# Recognizing a Rhodococcus CGNR zinc finger protein with a helical minibinder

A surface that mixes charged, polar and nonpolar groups asks a partner to cover its greasy parts without stranding the polar ones away from water. The site on this target, a CGNR zinc finger domain-containing protein from an unclassified Rhodococcus, poses that problem with a tryptophan, a proline and a valine set among arginines and exposed backbone.

Target sequence: MVKEYARNPAPGLLDDVRTFLNTRTISHDTRGPVDDLTDIASSSQQWHAEFSDVVSCPTGDELPGVRALRDGIRRELGGHHPPGLQDWLDMYPVEAYFDADTATIRHRARGNTCAGNVLAIVVDAVSDGQWRRLRACPGCERVFYDRSPNLSRVWCGMYANGPAGRACGTIAKVAAHRARQRPIR

Starting minibinder, 94 residues: GILSLLEEALAKSEDKEVTLLLSILKKMVEENGELNEEEMADAFEKNFEDPKDVAARFHVHYIDLGLPEGEDFAELMEKLQKAIDIYAARKASQ

Predicted starting complex, target first:
């Protein structure tokens, strides 16, 4: 999982959801799917390098359901809510609580499961109108957070490269930048 | 340059709106030597109901064709994004 790719992170805990959705992308080199979820989840240390403590590392038994959630909620990104949100909440219930530090109503998982913790963040983002700002890049399916005033971003972070691949629209700029910095011998 | 990029993408385009977009951009480069983001936004207002969607479809088409993703492509994508931002700001103010 690539920290550099999160140069324009989503606000607060929603960036965990953006990272979670980005465990699946399309390789620019092969044009085939890349799915890192199993690898990252195989080590609690790797998981906590990518995710806050709010999103617990899934157990092996949780992993198929967590993958189904990831793939389910990333469908139709850019809308006001993920498809089938109530069905997900029936499966992984959340509860409301009052956050005295911010004087807001938030949500948390009723159980301590990876999927429930993700869904609580999603529910808060839907409630706050922030879910709509998560968009999938048309070229590589990388999920980005659109900070523009008018929801006008079309492509993923043009200024970031991941260690597994290249960000759309920035590959040529990075290569040209490196060529200009090479010493002439 | 950008002109040969536009010509190559245009020659293989089967999407009517992407074809129109590329034709407009090609004409701007031929007549003015460059792409101007304000003029591009003007063209978006005149010709497209959803310029953001058309730009996204062009991007997918370009990558699927395997065309070069060099400095000229990066410049084109940056200018398209700027023009779409201008278009969106104009729509929000209406």

All structures and changes in binding described here come from a computer model's assessment of predicted interfaces, not from measurement.

At the outset, the binder's fourth helix reaches target Arg31, Pro138 and Trp155, while its fifth lies along target Ser152 through Trp155. Each step mutates the best design so far, and mutations carry forward only when they improve on it.

## 1. Ala55Lys and Glu78Asp

This variant scores far below the starting design, and neither mutation is kept. Binder Ala55, in helix 4, rests against target Trp155, while Glu78, in helix 5, has no stable partner. The model cannot place the variant reliably. A long, charged lysine may not fit beside the indole ring, but the two mutations are not tested apart.

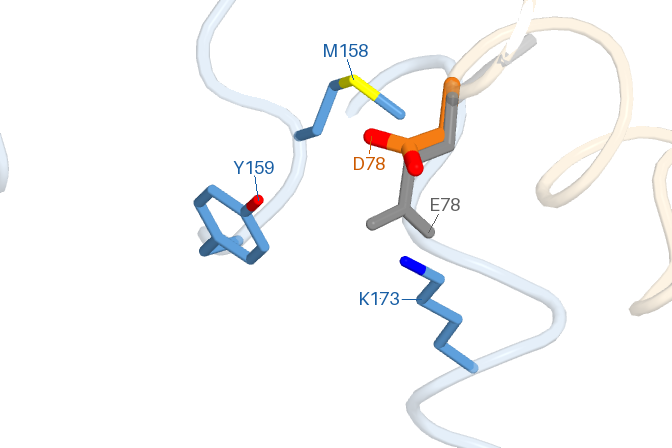
Glu78Asp laid onto the earlier pose, with the old side chain gray, the new one orange, and target Met158, Tyr159 and Lys173 blue. Only one of the repeated predictions is pictured each time, with dashes for its possible hydrogen bonds; the description keeps to bonds found in a majority of the models.

## 2. Ile84Val, Asp85Thr and Ala88Met

The predicted effect is strongly negative, so the starting design stands. In its helix 5, Ile84 touches target Val154, Asp85 hydrogen-bonds to target Ser152, and Ala88 grazes target Asn150 and Ser152. No dependable arrangement emerges after mutation, perhaps because packing and hydrogen bonding are disturbed together.

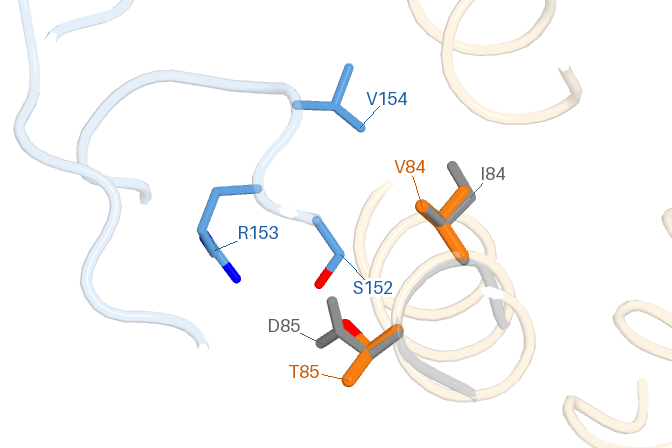
Asp85Thr and Ile84Val laid onto the earlier pose, beside target Ser152, Arg153 and Val154.

## 3. Asp85Glu

By the model, this variant is less likely to bind, and it is set aside. Lengthening the helix 5 side chain by one methylene exchanges a hydrogen bond to target Ser152 for a salt bridge with target Arg153. Since the charge is unchanged, reach probably matters here, with the shorter acid better placed for the serine.

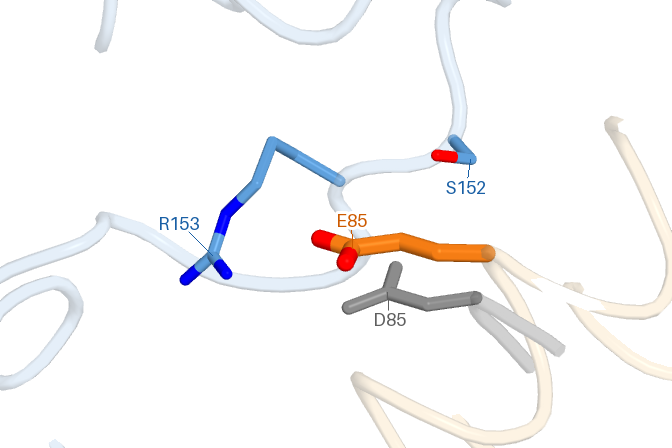
Asp85Glu with target Ser152 and Arg153.

## 4. Lys52His, Val60Ile and Gln81Gly

The modelled interface deteriorates sharply, and the mutations are dropped. In binder helix 4, Lys52 hydrogen-bonds to the backbone of target Leu151, and Val60 meets target Pro138. In helix 5, Gln81 bonds to the backbone of target Ser152 and Val154 while lying against Arg153 and Trp155. The variant's position is uncertain. Glycine removes that well-connected glutamine side chain, a plausible cause that this step does not isolate.

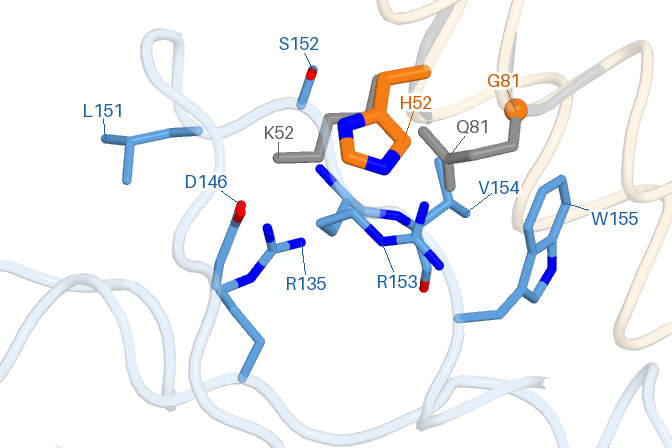
Lys52His and Gln81Gly laid onto the earlier pose, with target Arg135, Asp146 and Leu151 through Trp155.

## 5. Gln81Tyr and Asp85Asn

This pair is much less likely to bind, by the model, and the starting design stays. Both original helix 5 residues hydrogen-bond to target Ser152, and their replacements yield no trustworthy complex. A rigid tyrosine is unlikely to reproduce the backbone bonds of a glutamine amide, although losing the aspartate's charge could also contribute.

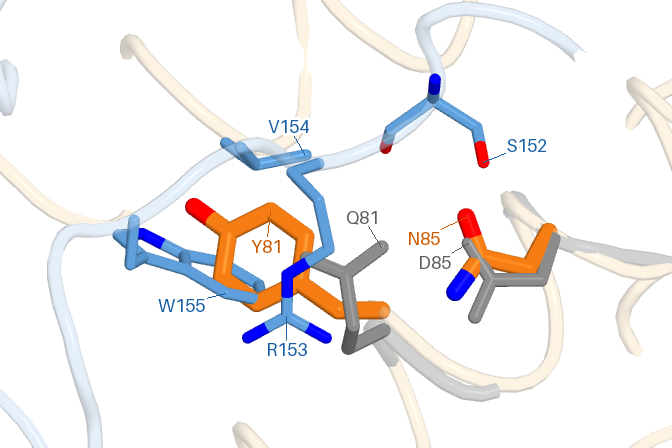
Gln81Tyr and Asp85Asn laid onto the earlier pose, along target Ser152 through Trp155.

## 6. Ala56Leu and Met77Trp

The result scores far below the starting design and is discarded. Binder Ala56, in helix 4, sits against target Pro138, and Met77, in helix 5, against target Trp155. Both replacements are bulkier, so crowding is a reasonable guess, but there is no reliable structure to confirm it.

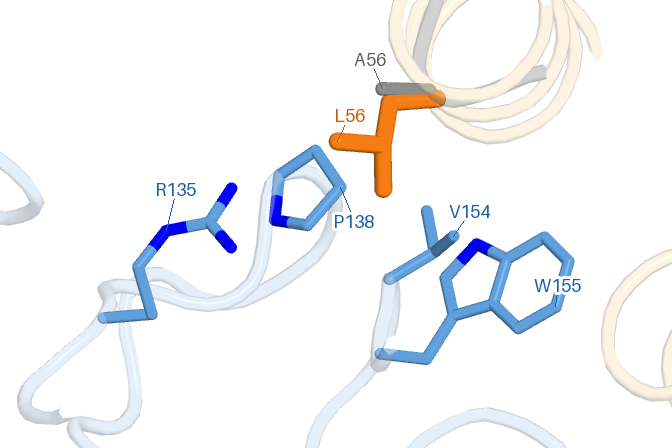
Ala56Leu laid onto the earlier pose, near target Arg135, Pro138, Val154 and Trp155.

## 7. Lys52Arg, Val60Lys and Ile63Leu

The modelled interface improves, and these three helix 4 mutations enter the best design so far. Binder Arg52 keeps the backbone bond to target Leu151 and adds a salt bridge with target Asp146, though it remains near the like charge of target Arg135. Binder Lys60 still leans on target Pro138, and position 63 moves from target Arg31 to Gly139.

The binder also shifts: its His59 gains packing against target Pro138 and Gly139 while losing it against Trp155, and its Ile84 leaves target Val154. The new salt bridge may help, but the credit belongs to the set.

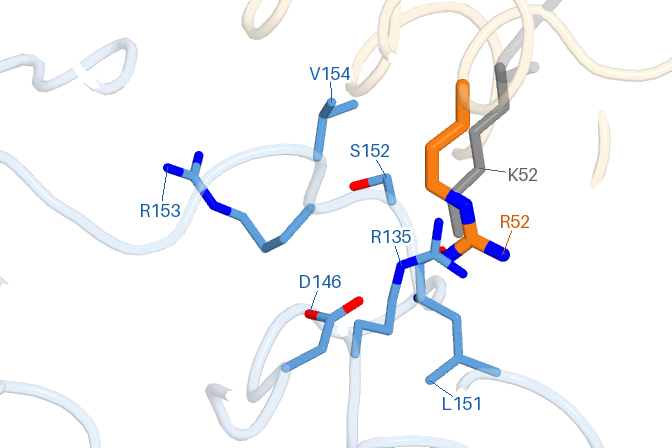
Lys52Arg with target Arg135, Asp146 and Leu151 through Val154.

## 8. Glu69Asp

Here the predicted effect is negative, so glutamate stays. From a binder loop, Glu69 forms a salt bridge with target Arg31, whereas Asp69 only brushes target Ala167 and Gly169. The binder moves, its His59 packing returns from target Pro138 and Gly139 to Trp155, and its Arg52 parts from target Asp146. The lost charge pairs are a likely explanation.

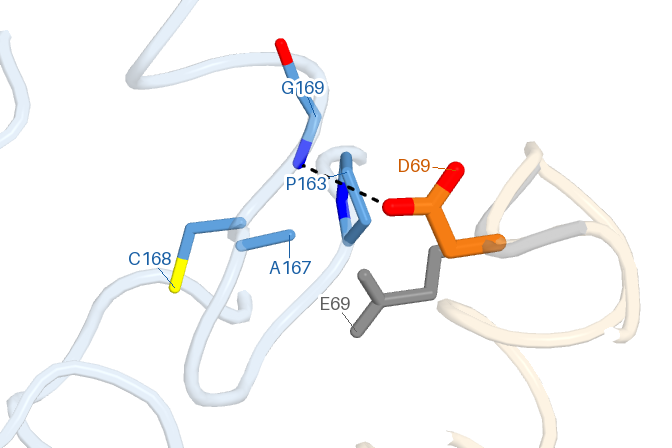
Glu69Asp, with the old binder laid onto the new pose, near target Pro163, Ala167, Cys168 and Gly169.

## 9. Ala55Asp

The model finds this variant far less likely to bind, and alanine is retained. In the best design so far, this helix 4 residue lightly touches target Trp155; with aspartate, no convincing placement is found. Together with step 1, this suggests that the position has little tolerance for a larger, charged group.

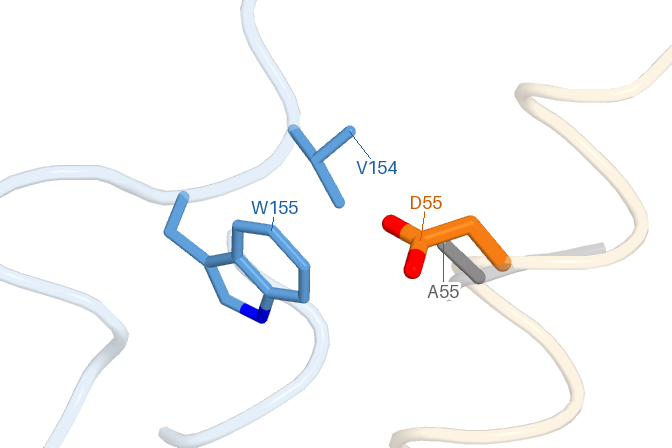
Ala55Asp laid onto the earlier pose, beside target Val154 and Trp155.

## 10. Met77Asp and Asp85Gln

With these helix 5 mutations the modelled interface deteriorates severely, and neither carries forward. Binder Met77 lies against target Trp155 and Gly169, and Asp85 bonds to target Ser152. The new contacts cannot be assigned with confidence. Drawing a carboxylate out of water beside an indole should be costly, and glutamine may overreach as glutamate seems to in step 3.

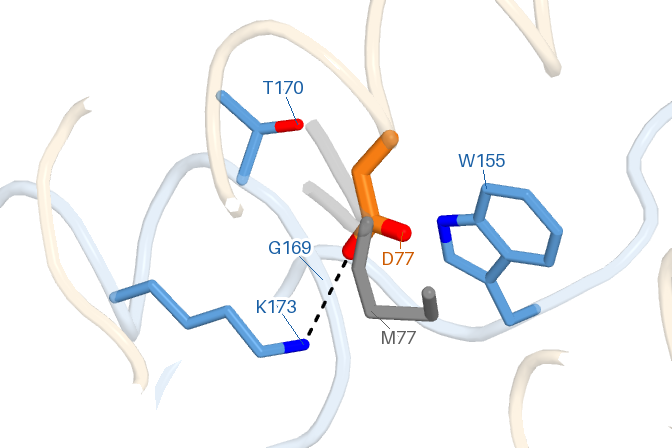
Met77Asp with target Trp155, Gly169, Thr170 and Lys173.

## 11. His59Met and Leu67Phe

The variant scores above the best design so far and replaces it. In binder helix 4, Met59 gives up the histidine's hydrogen bond to target Trp155 and nestles among target Pro138, Trp155 and Cys168. Loop position 67 has no consistent contact before or after.

As the pose adjusts, binder Ile84 regains target Val154, binder Leu80 leaves target Trp155, and binder Arg52 loses its salt bridge, which therefore seems dispensable. A flexible thioether may suit this nonpolar patch, though an indirect contribution from Phe67 cannot be excluded.

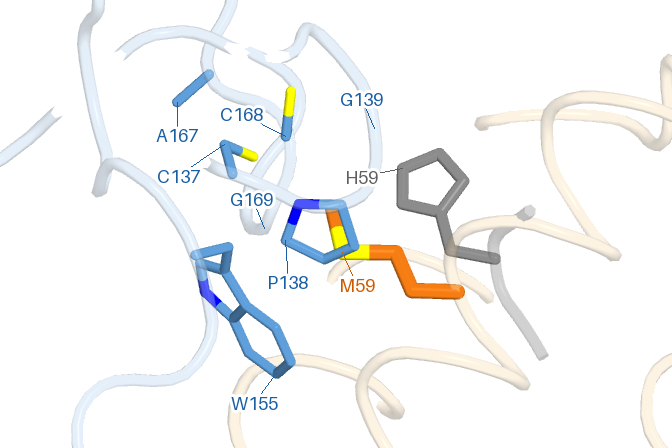
His59Met among target Pro138, Gly139, Trp155 and Cys168.

## 12. Lys60Arg

The predicted effect is roughly neutral, and lysine remains. Either helix 4 side chain rests on target Pro138. Arginine adds a salt bridge with target Glu141 but also approaches the positive charge of target Arg31, so attraction and repulsion may cancel.

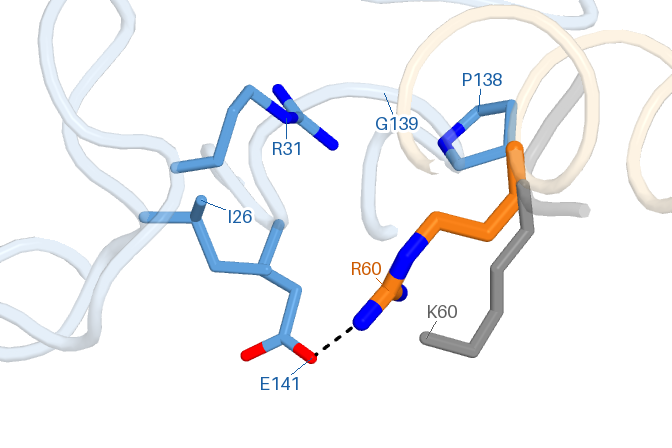
Lys60Arg with target Arg31, Pro138 and Glu141.

## 13. Leu63Phe

This design is more likely to bind, by the model, and becomes the best design so far. Binder Leu63, in helix 4, only skims target Arg31 and Gly139, whereas Phe63 presses against both and reaches target Ile26, His28 and Cys140. The broad ring appears to fill space that leucine leaves open.

An accompanying shift brings binder Ala55 onto target Val154 and binder Phe67 onto target Cys168. Target Ser152 gains packing from binder Ile84 and loses it from Arg52.

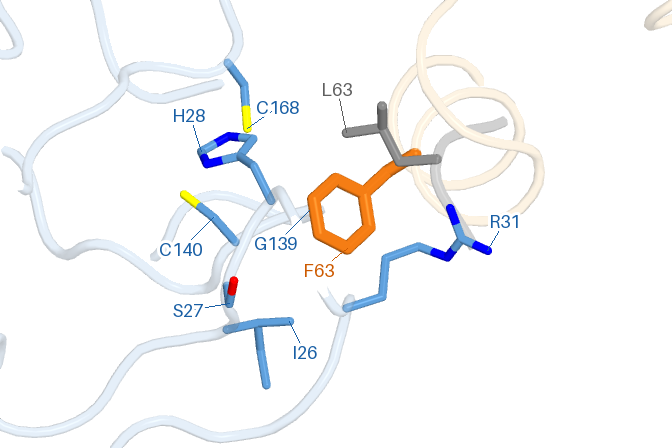
Leu63Phe among target Ile26, His28, Arg31, Gly139 and Cys140.

## 14. Lys60Asn, Leu65Phe and Ile84Val

The combination scores far below the best design so far and is not adopted. In binder helix 4, Lys60 contacts target Pro138 and Leu65 just reaches target Arg31; in helix 5, Ile84 covers target Ser152 and Val154. The variant has no well-defined pose. Ile84Val also features in step 2, which casts suspicion on the shorter side chain, but neither step isolates it.

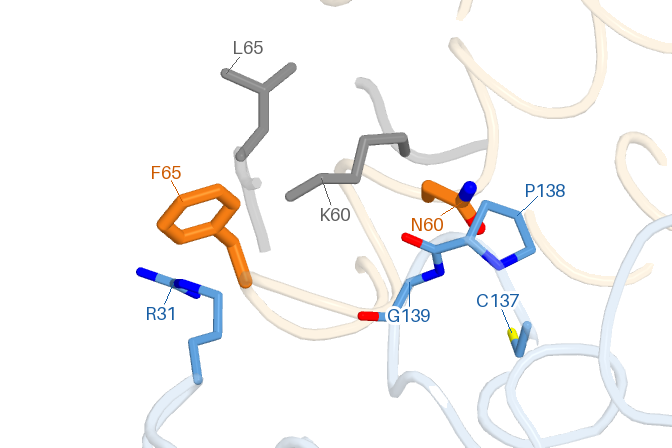
Lys60Asn and Leu65Phe laid onto the earlier pose, near target Arg31, Cys137, Pro138 and Gly139.

## 15. Met77Ala, Leu80Glu and Ala88Glu

The modelled interface deteriorates, and these helix 5 mutations are left behind. Binder Ala77 still touches target Trp155, but Glu80 loses the leucine's contact with that ring, and binder Met59 separates from target Cys168. Binder Glu88 meets target Ser152 more fully than alanine does, which apparently fails to offset the thinner nonpolar cover.

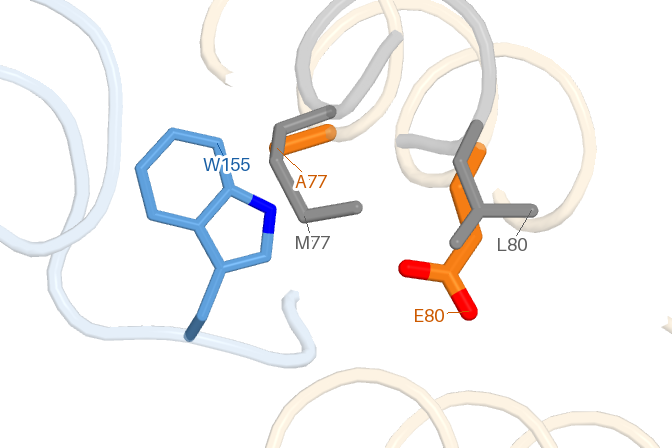
Met77Ala and Leu80Glu beside target Trp155.

## 16. Ala92Val

This variant scores about level with the best design so far, so alanine stays. Near the end of binder helix 5, valine turns a glancing touch on target Asn150 into closer packing. A small nonpolar contact with a polar loop residue seems to add little.

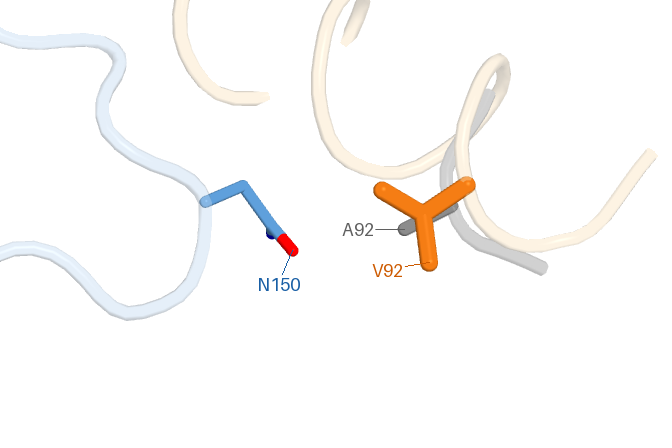
Ala92Val beside target Asn150.

## The resulting design

The best design overall comes from step 13 and carries Lys52Arg, His59Met, Val60Lys, Ile63Phe and Leu67Phe. It scores far above the start, and its interface is predicted with confidence.

Final sequence: GILSLLEEALAKSEDKEVTLLLSILKKMVEENGELNEEEMADAFEKNFEDPRDVAARFMKHYFDLGFPEGEDFAELMEKLQKAIDIYAARKASQ

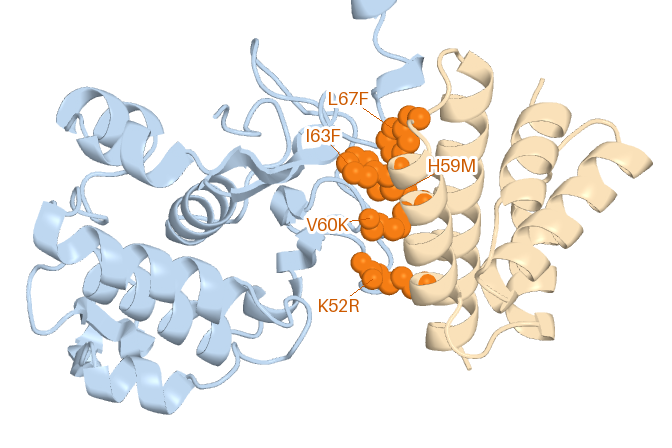
The whole final complex, with the target pale blue, the binder pale orange, and side chains that differ from the start as orange spheres.

## What this target wants from a binder

The predictions favor nonpolar packing from binder helix 4. The clearest evidence is for phenylalanine at 63, against target Ile26, His28, Arg31, Gly139 and Cys140. Methionine at 59 and phenylalanine at loop position 67, favored as a pair, both meet target Cys168. Arginine at 52 bonds to the target backbone, and lysine or arginine serves at 60 beside target Pro138.

From helix 5, the model prefers Met77 and Leu80 around target Trp155, and Ile84 on target Val154. Binder Gln81 supplies hydrogen bonds to the target backbone, while the short Asp85 engages both target Ser152 and Arg153. In the final complex, binder Phe73 and Ala74 also touch target Ala172, and binder Glu78 pairs with target Lys173.

Single mutations argue against aspartate at binder position 55, a shorter acid at 69 and a longer one at 85. Combined mutations caution, less specifically, against added bulk at 56 and 77, acids at 77 and 80, replacing Gln81 and shortening Ile84. A new salt bridge alone is no assurance of better predicted binding.